User: A glutamate near the end of a helix stands out at this site on the target, a helix-turn-helix type 11 domain-containing protein from Gammaproteobacteria.

The target sequence is: MSEHSKTKTSFYRRLYVAWLISQGANSVPKIIETTGMPRRTAQDTLAAIHELDIDMENTNGTYRVVNWGAVNQSWVDTHIQQIRNVLGYP

The starting nanobody is: QWQLVESGGGLVQAGGSLRLSCTASGFTLSTYYMGWYRQTAGNEREWVAFILRGGFTIYADSVKGRFTISRDNAKNTVYLQMNSLKPEDTAVYYCATREAGFGGELSWGQGTPVTVSS

Modelled complex:
Amino acid sequence: MSEHSKTKTSFYRRLYVAWLISQGANSVPKIIETTGMPRRTAQDTLAAIHELDIDMENTNGTYRVVNWGAVNQSWVDTHIQQIRNVLGYP
Amino acid sequence: QWQLVESGGGLVQAGGSLRLSCTASGFTLSTYYMGWYRQTAGNEREWVAFILRGGFTIYADSVKGRFTISRDNAKNTVYLQMNSLKPEDTAVYYCATREAGFGGELSWGQGTPVTVSS
């Protein structure tokens, strides 16, 4: 059984994918390569990021974070190791 | 059989530099994701840097500007150039890989210890 709820892991996954985009891993292939997640998971996560009020642009499959909205980007940056641990990404 | 071998670790004074190497045998690194990690006693392994098969790199905040990951496909080797070393960089350093585009578990090397003295 997972140590963390699906709500928390879904939320953290959206944060992590947004962070990866901000670091330049800004396409589905790069996200998959970095995380090892299935393609459908990467696509579903990308489609759900707007639910956090994070604005993104998609230009022919290349993404850019325009505005982090209500999300504290500094917190995400400083807690990225914790986020990766919760998601099970070594 | 394929394997990863790290080398280049050792003892260095603060402010110094080291270059770690991770050499693959039995497979070709150019089609693989590669990462460097480090671990201190009693702690979980900490991510340090990634290099994707297309050459794109990502760094942990604690090493940005000091460490550079690179790949030499002709030598089937990934490097970690570590500059301006601090005692906090003391750890066992591991390289890890997985086949790009497939996902799955990482395969790890044996580790190379780095000690940075003040």

How do they meet?

Expert: Every structure and binding outcome here comes from computation, not measurement. Numbering is sequential along each chain, and residues are the nanobody's unless marked as the target's.

That glutamate, target E33, touches Y33 in CDR1, L52 and R53 in CDR2, and R98 and A100 in CDR3. Framework W47 rests against target W19, Q81 and R84.

User: Does R53Y+I58E+R98Q improve complementarity with the target?

Expert: No, predicted binding worsens. Originally, R53 contacts target E33, I58 touches target Q23, and R98 hydrogen-bonds to the backbone of target E33 and T34. The variant has no reliable pose, and no single edit can be blamed.

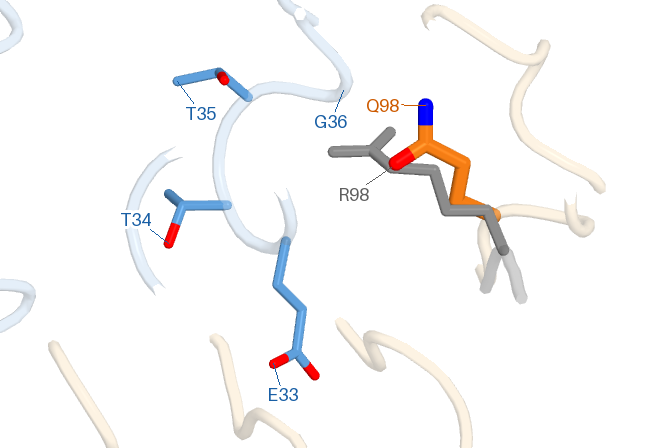
R98Q is overlaid on the earlier pose near target E33 and T34, with the old side chain gray, the new one orange and target residues blue. Only one of the repeated predictions is pictured each time, with dashes for its possible hydrogen bonds; a bond that most other predictions lack is treated as absent in the text.

User: After M34T+L52F+F102Y, does the nanobody bind more or less avidly?

Expert: Less avidly, the prediction suggests. Of the replaced residues, only L52 makes steady contact, against target K30 and E33. The variant's placement is uncertain, so contacts cannot explain the loss.

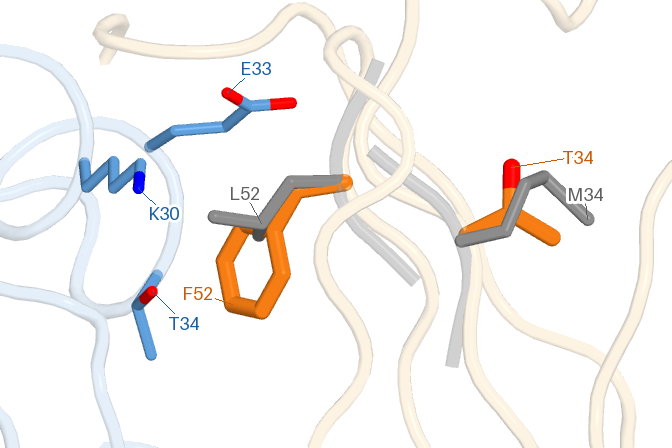
L52F and M34T are overlaid on the earlier pose, with target K30, E33 and T34.

User: Should I prioritize F56M+G103I?

Expert: No, expected binding falls. F56 lies against target Q23, G24 and A25, while G103 grazes target G36. Losing the ring or the glycine's flexibility might hurt, but there is no dependable pose to check.

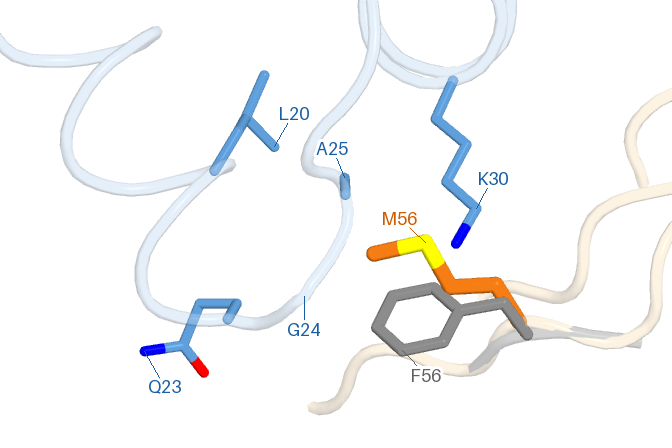
F56M is overlaid on the earlier pose near target Q23, G24 and A25.

User: Is Y33N a gain or a loss?

Expert: A predicted loss, so the start remains the best design so far. Y33 packs against target E33 and T34. The smaller asparagine probably cannot cover that surface, though its position is unresolved.

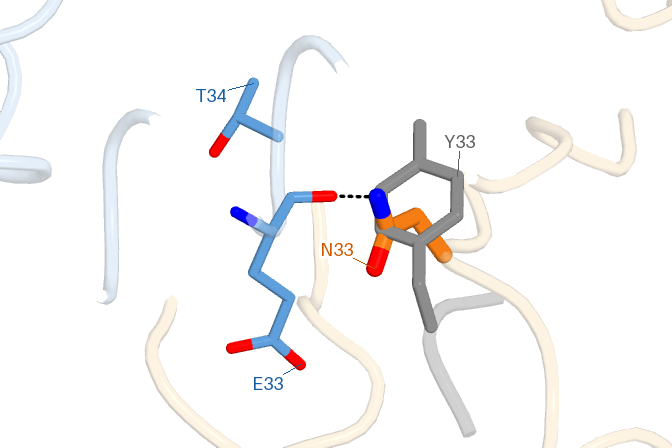
Y33N is shown with target E33 and T34.

User: How would you describe the impact of Y32L+R53T?

Expert: Positive, by prediction, and both edits carry forward. T53 keeps the backbone hydrogen bond and packing that R53 makes with target E33, and adds a side-chain hydrogen bond to it. A short hydroxyl-bearing side chain plausibly suits the glutamate. Y32 only brushes target E33 and L32 makes no steady contact, but neither edit is tested alone.

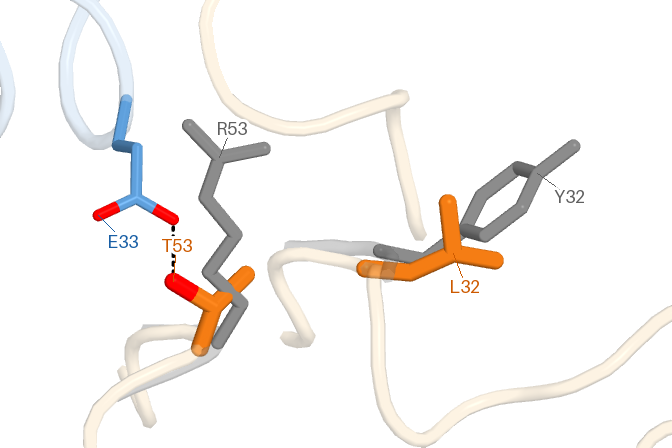
R53T and Y32L are shown with target E33.

User: Is binding stronger or weaker with L32Y+Y33N+L52D?

Expert: Far weaker, as modelled, with no trustworthy pose. The Y33 ring goes, and a carboxylate replaces the leucine lying against target K30, E33 and T34. Lost packing and repulsion from the glutamate could both contribute.

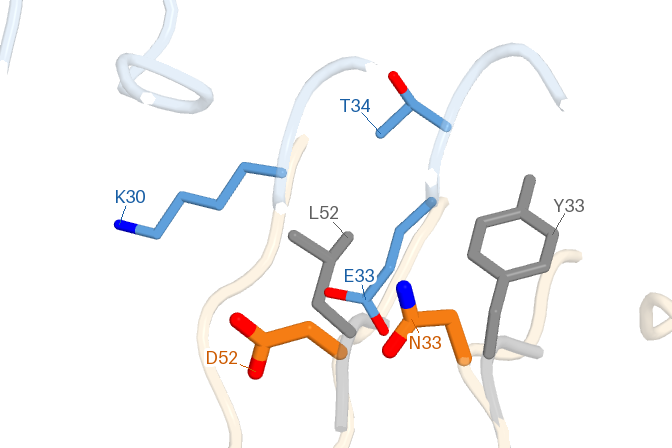
L52D and Y33N are overlaid on the earlier pose near target K30, E33 and T34.

User: Does G54D improve complementarity?

Expert: Yes, predicted binding improves, and D54 joins the best design so far. Glycine makes no steady contact, whereas aspartate forms a salt bridge with target K30. Pairing with that lysine's positive charge likely explains the gain.

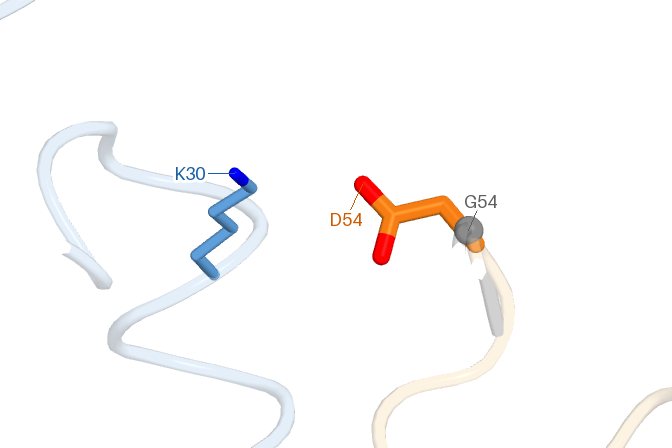
G54D is shown with target K30.

User: After T53N+I58L+G103N, is binding more or less avid?

Expert: Less avid, as computed. N53 keeps the backbone hydrogen bond to target E33 but loses threonine's side-chain bond and packing. That may outweigh the new contacts of L58 with target W19 and of N103 with target M37 and P38, although this trial cannot separate the edits.

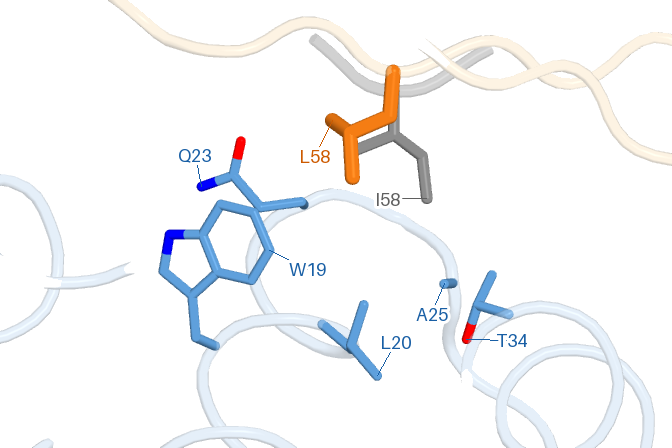
I58L is shown with target W19, L20 and Q23.

User: Should I prioritize I58L alone?

Expert: Yes, expected binding rises, and the edit is kept. Leucine retains isoleucine's contact with target Q23 and also reaches target W19, perhaps because it branches farther from the backbone. Elsewhere, G104 gains a backbone hydrogen bond with target G36. The previous loss therefore seems to come from T53N, G103N or both.

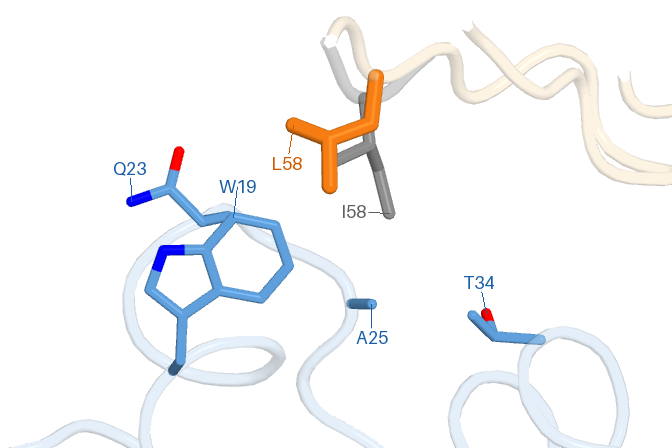
I58L is shown with target W19 and Q23.

User: Is L52F+L58I a gain or a loss?

Expert: A wash in the prediction, so the best design so far stands. F52 adds target A25 and T34 to leucine's contacts, while I58 gives up target W19. A helpful ring may be offsetting the return to isoleucine.

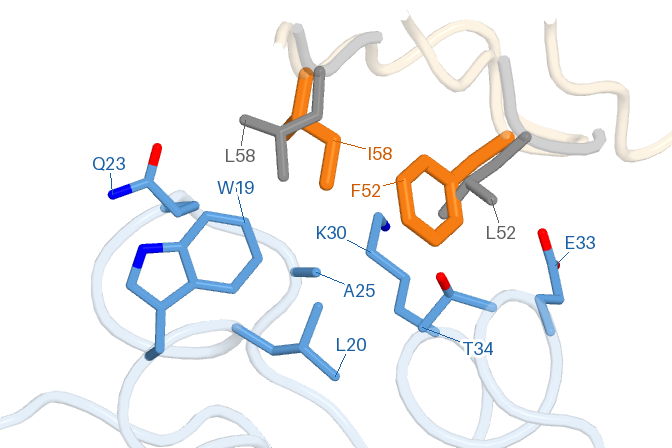
L52F and L58I are shown with target W19, Q23, A25, K30, E33 and T34.

User: What is the impact of Y33F+D54T+F56V?

Expert: Strongly negative, by prediction. The edits remove the Y33 hydroxyl, the charge that pairs with target K30, and the ring covering target G24 and A25. The variant cannot be placed reliably, and each edit's share is unknown.

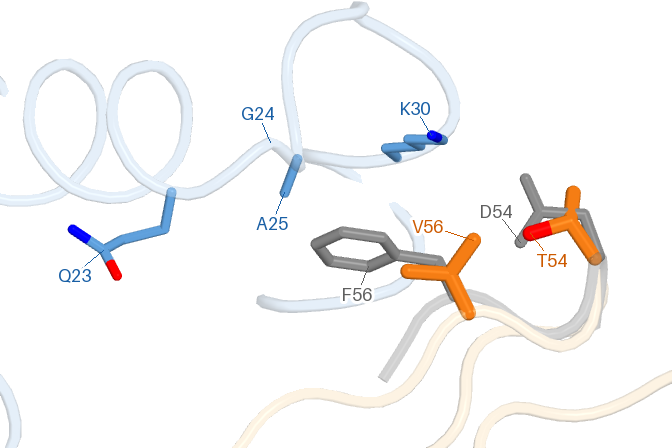
F56V and D54T are overlaid on the earlier pose near target G24, A25 and K30.

User: Stronger or weaker with D54Q?

Expert: Weaker, as modelled. The salt bridge to target K30 disappears, and neutral glutamine finds no steady partner. Since aspartate also beats glycine, this position seems to reward negative charge more than polarity alone.

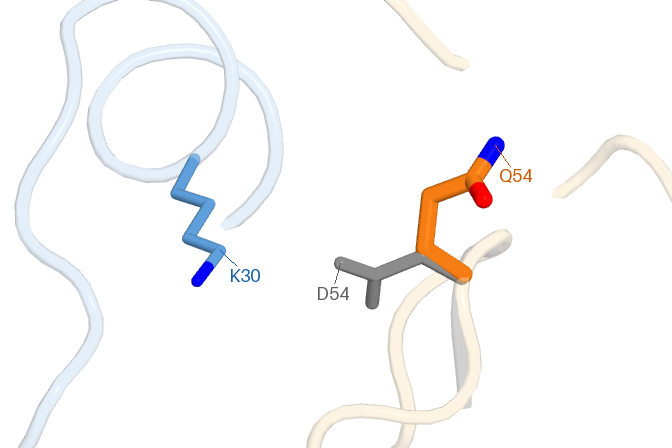
D54Q is shown with target K30.

User: Does D54G+R98P improve the fit?

Expert: No, predicted binding worsens greatly, and the pose is uncertain. Glycine forfeits the salt bridge to target K30. Proline cannot donate the hydrogen bonds that R98 gives to the backbone of target E33 and T34, and it may also distort CDR3.

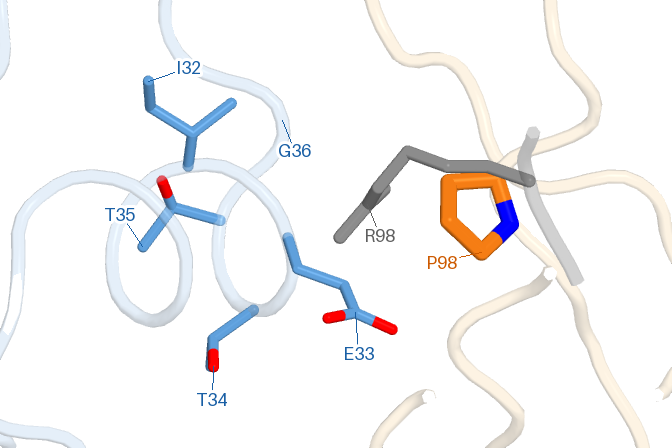
R98P is overlaid on the earlier pose near target E33, T34 and G36.

User: With Y33N on the best design so far, is binding more or less avid?

Expert: Far less avid, as computed. Tyrosine covers target E33 and T34, whereas asparagine scarcely reaches the glutamate. T53 also loses its hold on target E33, and D54 ends up near that like charge. The ring thus appears to help seat CDR2.

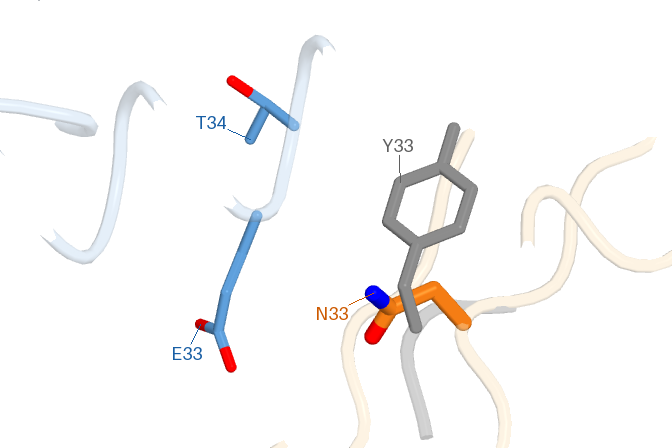
Y33N is shown beside target E33 and T34.

User: Should I prioritize F50P+L52F+F56L?

Expert: Yes, expected binding rises, and all three edits carry forward. P50 gives up the contact F50 makes with target T34, but F52 spans target A25, K30, E33 and T34. L56 still covers target G24 and A25 and adds target K30, while Y33 gains a hydrogen bond to target T34. The hydrophobic side chains seem to repack as a group, so none earns sole credit.

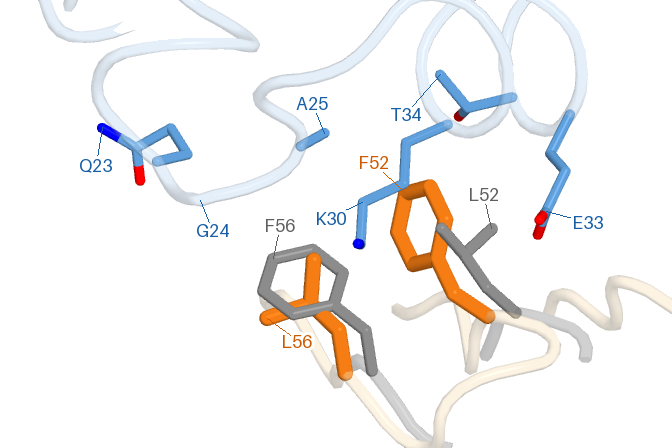
L52F and F56L are shown with target G24, A25, K30, E33 and T34.

User: Is Y33Q a gain or a loss?

Expert: A large predicted loss, with no settled pose. Y33 now both packs against target E33 and T34 and hydrogen-bonds to the latter. Glutamine can form hydrogen bonds but, like asparagine, presumably cannot replace a broad, rigid ring.

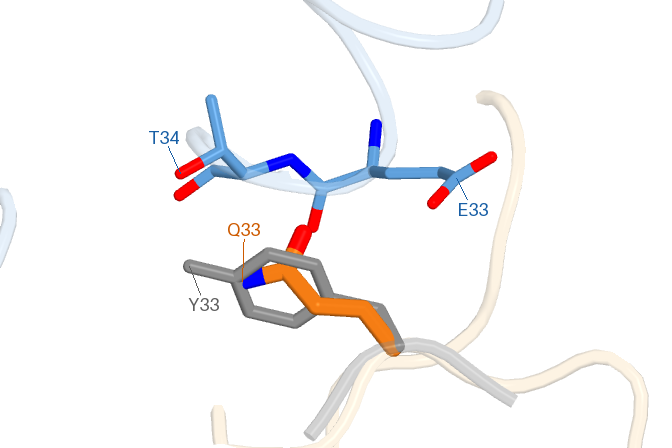
Y33Q is overlaid on the earlier pose near target E33 and T34.

User: How would you describe the impact of R98G?

Expert: Strongly negative, by prediction. Glycine loses arginine's hydrogen bonds to the backbone of target E33 and T34 and its packing against target G36. The pose shifts, and Y33 loses its contacts too. Arginine probably anchors the nanobody by engaging the carbonyls exposed at the helix end.

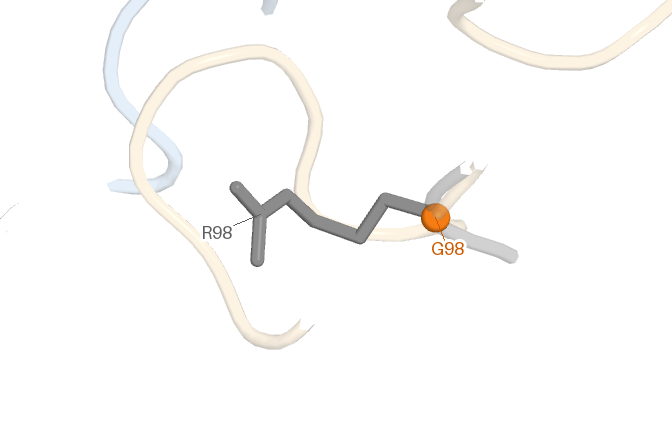
R98G is shown with the old binder overlaid on the new pose and no target residue close enough to draw.

User: Which design is best overall?

Expert: The one carrying Y32L+F50P+L52F+R53T+G54D+F56L+I58L, which is predicted to bind far better than the start and has a confidently modelled interface.

Its sequence is: QWQLVESGGGLVQAGGSLRLSCTASGFTLSTLYMGWYRQTAGNEREWVAPIFTDGLTLYADSVKGRFTISRDNAKNTVYLQMNSLKPEDTAVYYCATREAGFGGELSWGQGTPVTVSS

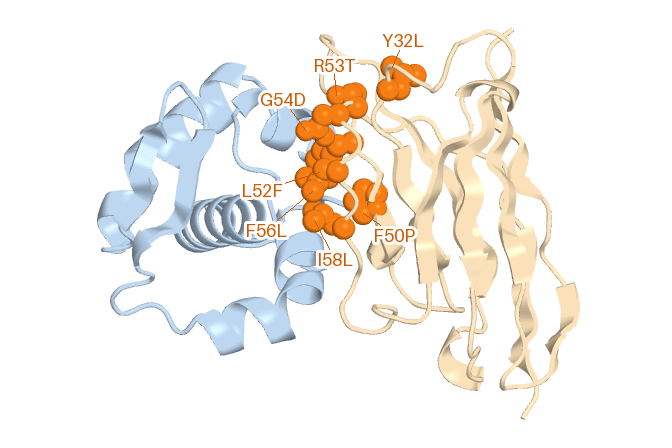
The final complex shows the target in pale blue, the binder in pale orange, and side chains that differ from the start as orange spheres.

User: What does this target want from a binder?

Expert: The predictions favor a grip on the helix end at target E33 and T34, with a tyrosine ring at binder position 33 and an arginine at 98 bonding to the target's backbone. They also favor aspartate at 54 opposite target K30, and leucine over isoleucine at 58 beside target Q23.

Threonine at 53 for hydrogen bonding, and phenylalanine at 52 with leucine at 56 for hydrophobic packing, look suitable, though their support comes from combined edits. Around this core, W47 lies against target W19 and R84, G104 pairs with the backbone of target G36, and Y37, L106 and W108 meet target P90.

The predictions argue against trading the Y33 ring for an amide, stripping away the R98 side chain, or neutralizing D54.